On this target, a binder has to satisfy two demands at once. Greasy side chains, several of them aromatic, lie among acidic and basic ones, so a binder must cover the nonpolar surface while giving each nearby charge a suitable partner. The target is the antirestriction protein ArdR from Pasteurellaceae, and the sequence used may be one domain of it. The binder is a nanobody, which reaches the site with its three variable loops, CDR1, CDR2 and CDR3. All structures and outcomes described here are computed, and none has been measured.

Target sequence: MHKESYIRKAKAWLDNNPELKGAGFVKFFNGKIYGWSRELNPAIVWKDKPGTIALGSDLSIFIAKGGNYFYGAEYWEEIDWDDIEQL

Starting nanobody: QVQLQESGGGLVQAGGSLRLSCAASRSLSSFSSMNWYRQPPGMQRELVATISKKGLTDYADSVKGRFTISRDRARNTVYLQMNSLKPEDTGVYYCNAQQRRGATLLAIEYWGQGTQVTVSS

Residues are numbered sequentially along each chain. In the starting model, CDR1 places Ser32 and Ser33 against the target's Asp58. In CDR2, Thr50 rests on the target's Leu59, Lys54 forms salt bridges with the target's Glu78 and Asp80, and the binder's own Asp58 pairs with the target's Lys11. CDR3 contributes the most contacts. Arg100 forms a salt bridge with the target's Asp58 and lies against Phe25 and Phe62, Leu105 covers Leu40 and Phe62, and Thr104 joins Leu40 backbone to backbone. This nanobody is the first current lead.

The first design puts tyrosine in place of Gln98, in CDR3. It is far less likely to bind than the current lead, by the model. Gln98 hydrogen-bonds to the target's Ser57 and lies against Ala23, whereas the model finds no dependable placement for the tyrosine. A likely reason is size: the aromatic ring is much bulkier than the glutamine side chain. The lead is unchanged.

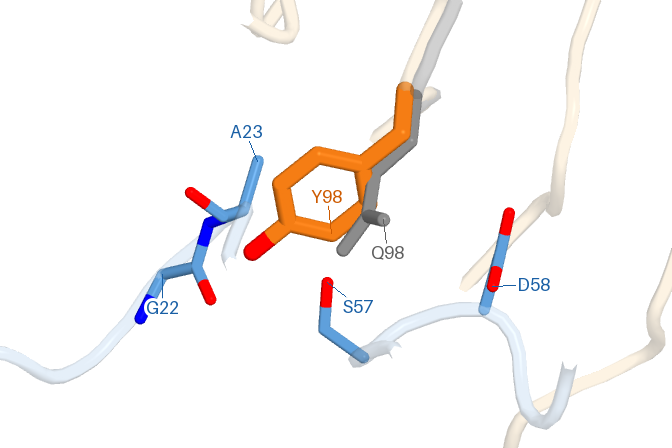
Tyrosine (orange) in place of Gln98 (gray), laid onto the earlier design's pose, with the target's Gly22, Ala23, Ser57 and Asp58 in blue. Each close-up shows one of several predicted models, with close polar atoms joined by dashes; the text counts only contacts that most of the models share.

The next design has aspartate in place of Leu106, further along CDR3. This replacement is predicted to weaken binding greatly. Leu106 lies against the target's Arg38 and Glu39, and the variant's own contacts cannot be read with any certainty. Aspartate is shorter than leucine and charged, so it probably covers this surface less well. Leu106 stays in the lead.

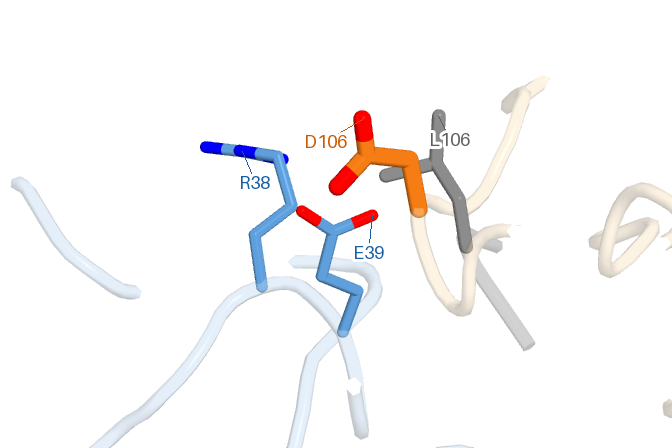
Aspartate in place of Leu106, laid onto the earlier design's pose, beside the target's Arg38 and Glu39.

Two replacements come together in this design: proline in place of Ser33 in CDR1, and leucine in place of Thr57 in CDR2. By the model, the pair is less likely to bind than the lead. Ser33 touches the target's Asp58, while Thr57 makes only slight contact with Leu59. The new interface is not reliably modelled, and the pair alone cannot show which replacement does the harm. Neither is kept.

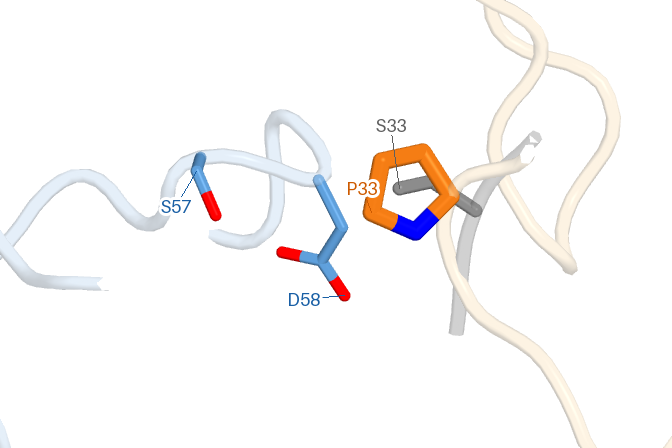
Proline in place of Ser33, from the design that also carries leucine in place of Thr57, near the target's Ser57 and Asp58.

Phenylalanine in place of Thr50, in CDR2, defines the next design. It is predicted to weaken binding. Thr50 is a small residue resting on the target's Leu59. Phenylalanine is nonpolar, as Leu59 is, but much larger, and it may simply need more room than the site offers. Its pose is too uncertain to confirm this, and Thr50 remains.

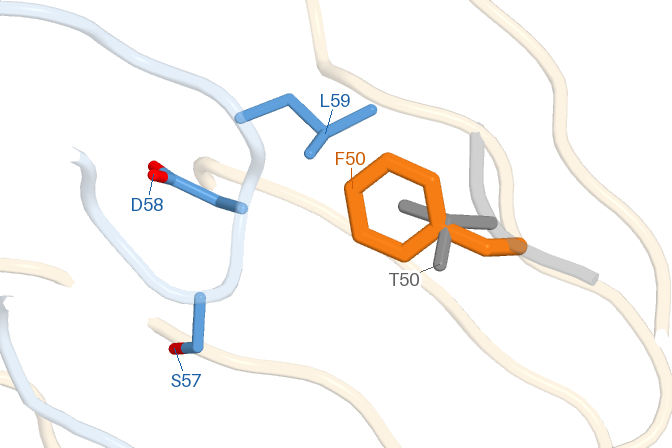
Phenylalanine in place of Thr50, with the target's Ser57, Asp58 and Leu59.

Here proline replaces Ser33 on its own, with Thr57 left as it is. The model rates this design far less likely to bind than the lead. The proline is therefore enough to cause a loss without any change at Thr57. Proline stiffens the backbone and lacks serine's hydroxyl, and either could disturb the contact with the target's Asp58. Whether leucine at position 57 softens the damage is unclear, since neither design has a trustworthy pose. The lead keeps Ser33.

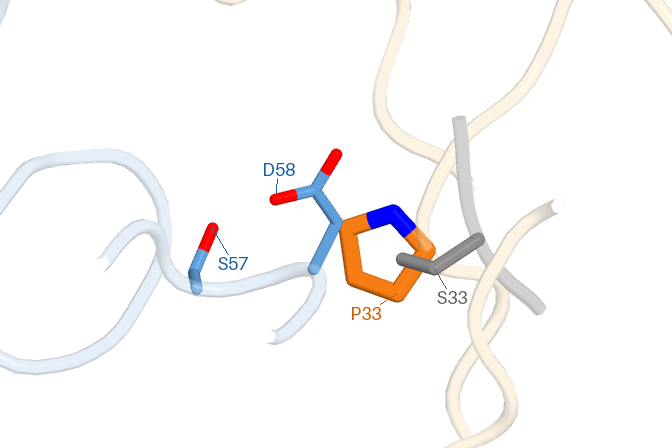
Proline alone in place of Ser33, near the target's Ser57 and Asp58.

In CDR3, isoleucine takes the place of Leu105. Binding is predicted to weaken. Leu105 covers the target's Leu40 and Phe62, and isoleucine is equally greasy and equal in size. What differs is where the side chain branches, so shape is the likelier cause, although the variant's uncertain placement leaves this open. Leu105 is retained.

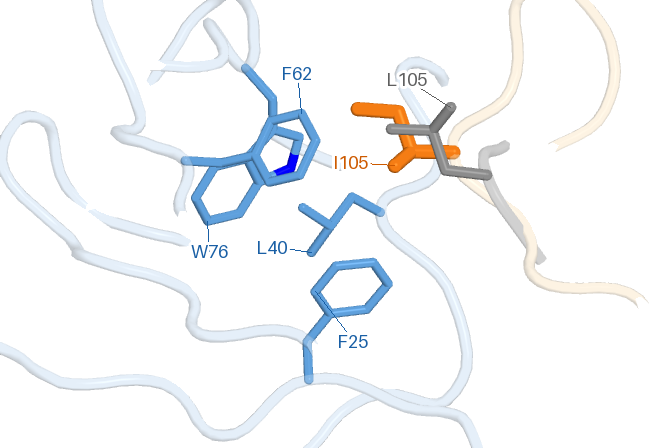
Isoleucine in place of Leu105, with the target's Phe25, Leu40, Phe62 and Trp76.

The following design carries proline in place of Leu56, in CDR2. By the model, it is much less likely to bind. Leu56 only grazes the target's Lys3, Leu59 and Trp81 in the lead, so the few contacts at stake do not obviously account for so large a drop. Proline's restriction of the backbone may matter more than the lost side chain. No firm interface emerges for the variant, and Leu56 stays.

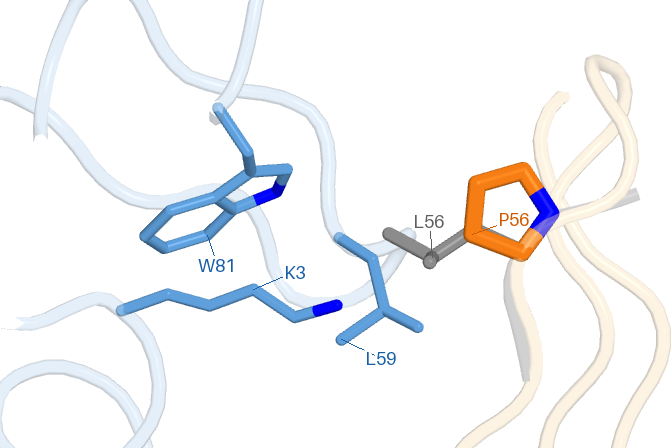
Proline in place of Leu56, laid onto the earlier design's pose, with the target's Lys3, Leu59 and Trp81.

Two neighbours in CDR3 change together: glutamate in place of Gln99 and tyrosine in place of Arg100. The pair is predicted to weaken binding severely. Gln99 has no steady contact with the target, but Arg100 forms a salt bridge with the target's Asp58, hydrogen-bonds to Ser60 and lies against Phe25 and Phe62. Tyrosine can offer an aromatic ring but no positive charge for Asp58, which is a plausible source of the loss. The two replacements are not separated here, and neither is carried forward.

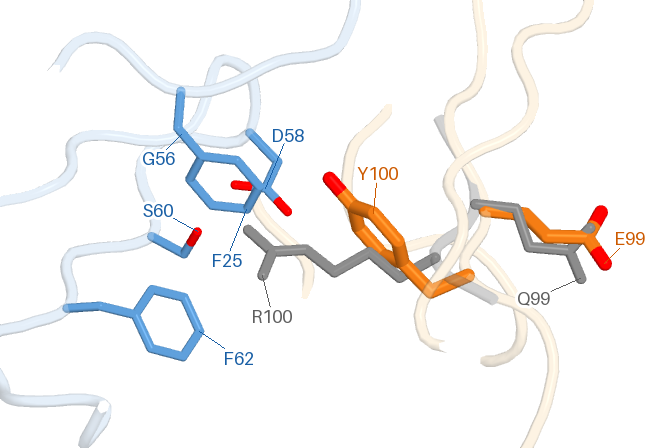
Tyrosine in place of Arg100 and glutamate in place of Gln99, laid onto the earlier design's pose, with the target's Phe25, Gly56, Asp58, Ser60 and Phe62.

CDR2 takes two replacements in this design, glycine for Leu56 and aspartate for Thr57. It is far less likely than the lead to bind, by the model. Both original residues touch the target only lightly, Leu56 at Lys3, Leu59 and Trp81 and Thr57 at Leu59. Glycine removes a greasy side chain and aspartate adds a charge near nonpolar Leu59, so either could contribute. The model gives no dependable contacts to decide between them, and the lead is unaltered.

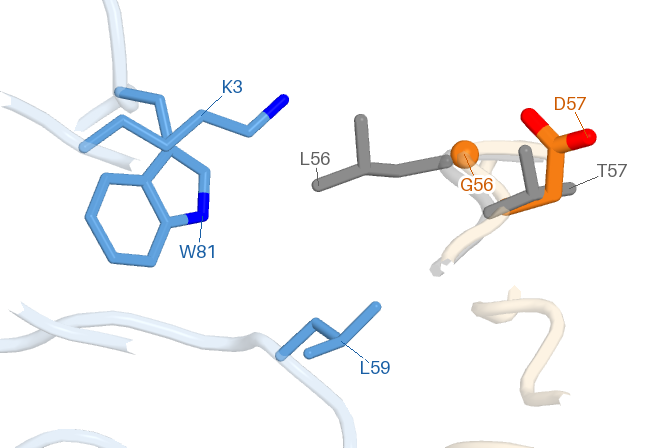
Glycine in place of Leu56 and aspartate in place of Thr57, laid onto the earlier design's pose, with the target's Lys3, Leu59 and Trp81.

Leucine now stands alone in place of Arg100. A large loss of binding is predicted. Leucine could still lie against the target's Phe25 and Phe62, but it cannot pair with the charge on Asp58 or hydrogen-bond to Ser60. Tyrosine at this position, tried with a change at Gln99, also lacks the positive charge and also does badly. That fits a need for charge here, though the leucine variant's pose is itself unreliable. Arg100 is kept.

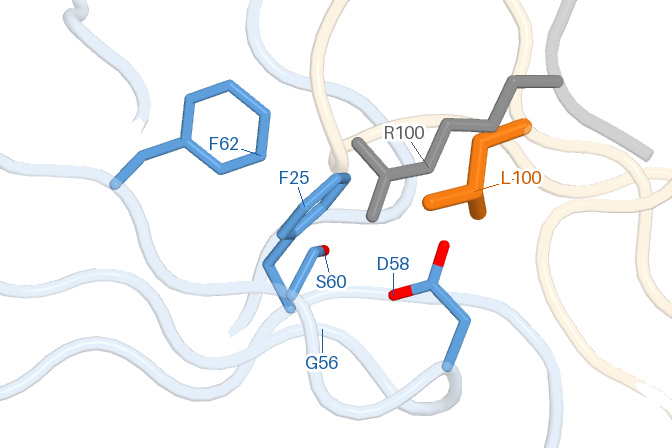
Leucine in place of Arg100, laid onto the earlier design's pose, with the target's Phe25, Gly56, Asp58, Ser60 and Phe62.

Position 50 in CDR2 is revisited with isoleucine in place of Thr50. This replacement is predicted to strengthen binding. Isoleucine still covers the target's Leu59 and now reaches Asp58 as well. It is greasier than threonine yet smaller than phenylalanine, which probably suits the space beside Leu59. The gain comes despite two losses elsewhere: the binder's Asp58 no longer touches Leu59, and the Glu109 side chain gives up its hydrogen bond to the backbone of Ala23. Ile50 joins the current lead.

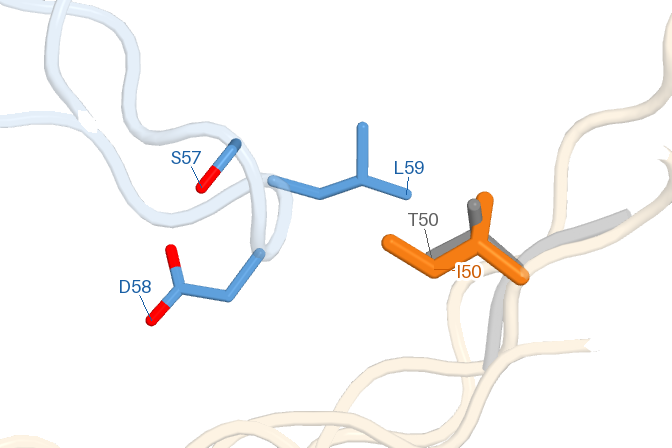
Isoleucine in place of Thr50, with the target's Ser57, Asp58 and Leu59.

With Ile50 in place, glutamate replaces Gln99 by itself. The model expects essentially no change in binding. Neither side chain has a steady contact with the target, which fits the flat result. It also suggests that the earlier loss with tyrosine at position 100 owes little to this glutamate, although that pair was tried before Ile50 was present. Gln99 stays.

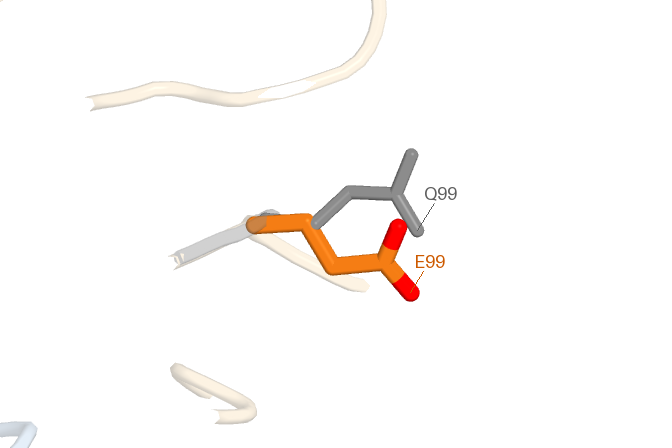
Glutamate in place of Gln99, with no target residue close enough to be drawn.

Tryptophan in place of Tyr59, at the end of CDR2, gives the next design. Predicted binding is about the same as the lead's. Residue 59 meets the target's Lys11 through a hydrogen bond from its own backbone, and that bond survives the replacement. Since the side chain does not make it, exchanging one aromatic ring for another has little to disturb. Tyr59 remains in the lead.

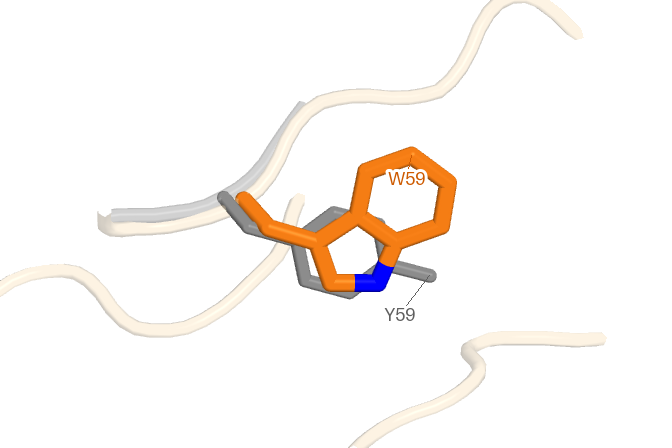
Tryptophan in place of Tyr59, with no target residue close enough to be drawn.

The next replacement is leucine in place of Glu109, late in CDR3. By the model, this design is more likely to bind than the lead. Glu109 lies against the target's Ala23, whereas the leucine only grazes Gly22, and the binder's Ala107 also leaves Ala23. In return, Leu105 gains contact with Phe25. Glu109 has no charged partner in the lead, so removing its charge from a nonpolar neighbourhood may help. Leu109 is carried forward with Ile50.

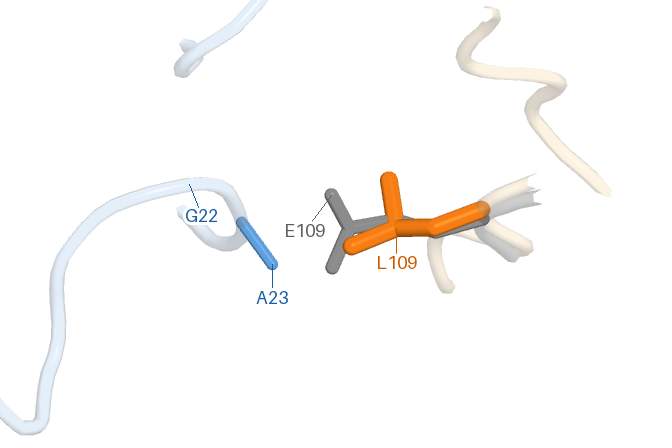
Leucine in place of Glu109, beside the target's Gly22 and Ala23.

Two CDR3 residues change in this design, with lysine in place of Gly102 and arginine in place of Leu106. Together they are predicted to strengthen binding. Lys102 makes no steady contact, as Gly102 made none. Arg106 still lies against the target's Arg38, its long side chain preserving a contact that short aspartate may not, but it also brings two positive charges close together. Elsewhere, the binder's Lys64 no longer sits near the like-charged Lys11. The contacts do not fully explain the gain or divide it between the two replacements. Both enter the lead.

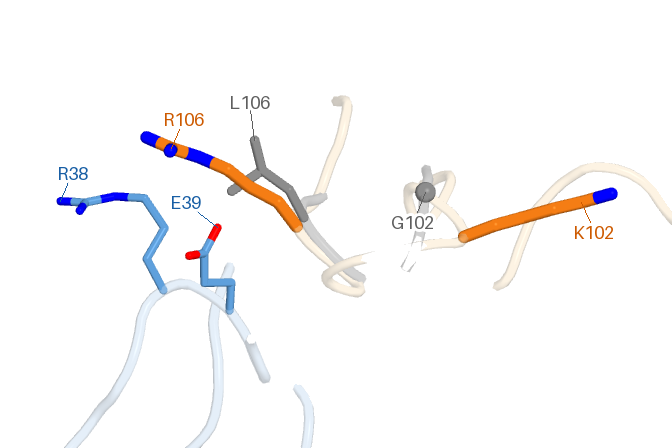
Arginine in place of Leu106 and lysine in place of Gly102, with the target's Arg38 and Glu39.

Leucine in place of Ser32, in CDR1, is the sole change here. The design is far less likely to bind, by the model. Ser32 both touches and hydrogen-bonds to the target's Asp58; leucine keeps the touch but loses the bond. A nonpolar side chain offers nothing polar to an acidic one, which probably accounts for much of the loss. Lys64 also returns to the neighbourhood of the target's Lys11, where like charges meet. Ser32 is retained.

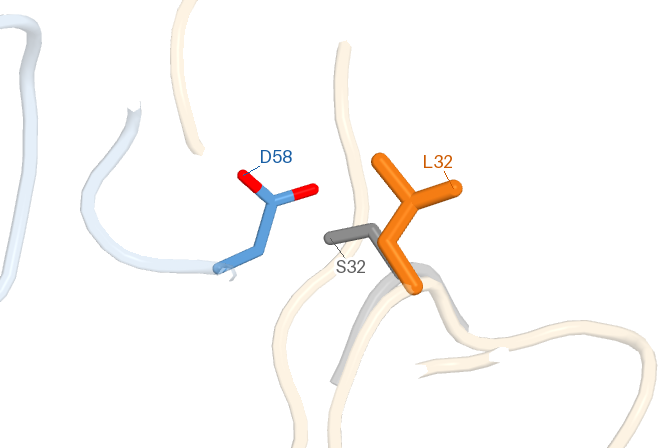
Leucine in place of Ser32, beside the target's Asp58.

This design combines methionine in place of Leu56 with alanine in place of the binder's Asp58, both in CDR2. The pair is predicted to weaken binding. Methionine keeps all of leucine's contacts, with Lys3, Leu59 and Trp81. Alanine touches Leu59 but cannot form the salt bridge that Asp58 makes with the target's Lys11. That lost charge pair is the clearest candidate for the decline, although the two replacements are never tried apart. Neither is adopted.

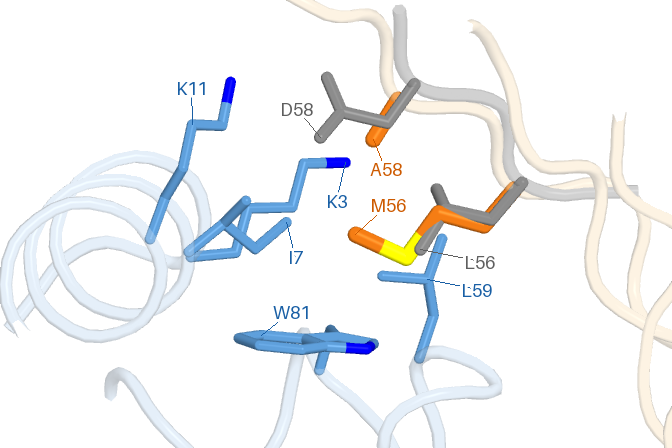
Methionine in place of Leu56 and alanine in place of the binder's Asp58, with the target's Lys3, Ile7, Lys11, Leu59 and Trp81.

The overall best design therefore carries Ile50, Lys102, Arg106 and Leu109. It is predicted to bind far better than the starting nanobody, and its interface is modelled with confidence.

Final nanobody: QVQLQESGGGLVQAGGSLRLSCAASRSLSSFSSMNWYRQPPGMQRELVAIISKKGLTDYADSVKGRFTISRDRARNTVYLQMNSLKPEDTGVYYCNAQQRRKATLRAILYWGQGTQVTVSS

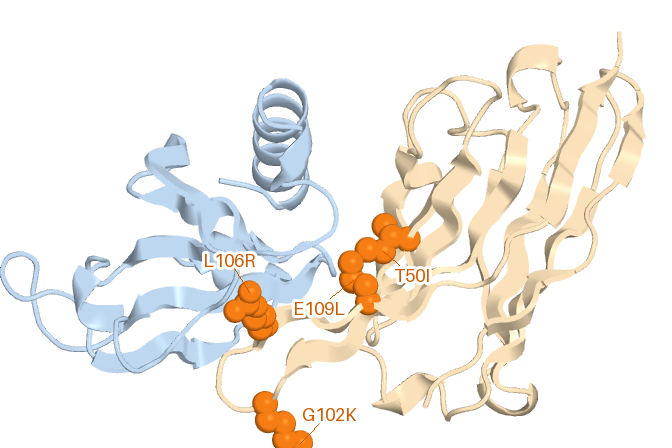
The whole final complex, with the target in pale blue, the binder in pale orange and the side chains that differ from the start as orange spheres.

Taken together, the predictions favor a binder that answers the target's charges while fitting its greasy surface closely. The target's Asp58 is the centre of the polar contacts. They favor arginine at position 100, where neither leucine nor tyrosine serves, and small, polar serine at position 32. Serine is also preferred to proline at position 33. The binder's Asp58 appears to matter for its salt bridge with Lys11, but it was replaced only alongside Leu56. Lys54 pairs with the target's Asp80 in the final model, a sensible contact to preserve, though it was never varied.

On the nonpolar side, position 50 favors a mid-sized greasy residue, with isoleucine ahead of threonine and phenylalanine too large, it seems. Position 105 favors leucine over isoleucine, against Phe25, Leu40 and Phe62. Leucine is also the safe choice at position 56, where proline fares badly and glycine does so in company with another change. At position 98, glutamine is preferred to bulky tyrosine. At position 109, leucine is favored over an unpartnered glutamate. Position 106 accepts arginine when Lys102 is also present, but not aspartate in the original setting.

Positions 99 and 59 tolerate the replacements tried, so they offer little to gain from those changes. The main things to avoid are removing a charge that has a partner, putting proline into the contacting parts of CDR1 and CDR2, and assuming that a larger greasy side chain will always cover more of the target.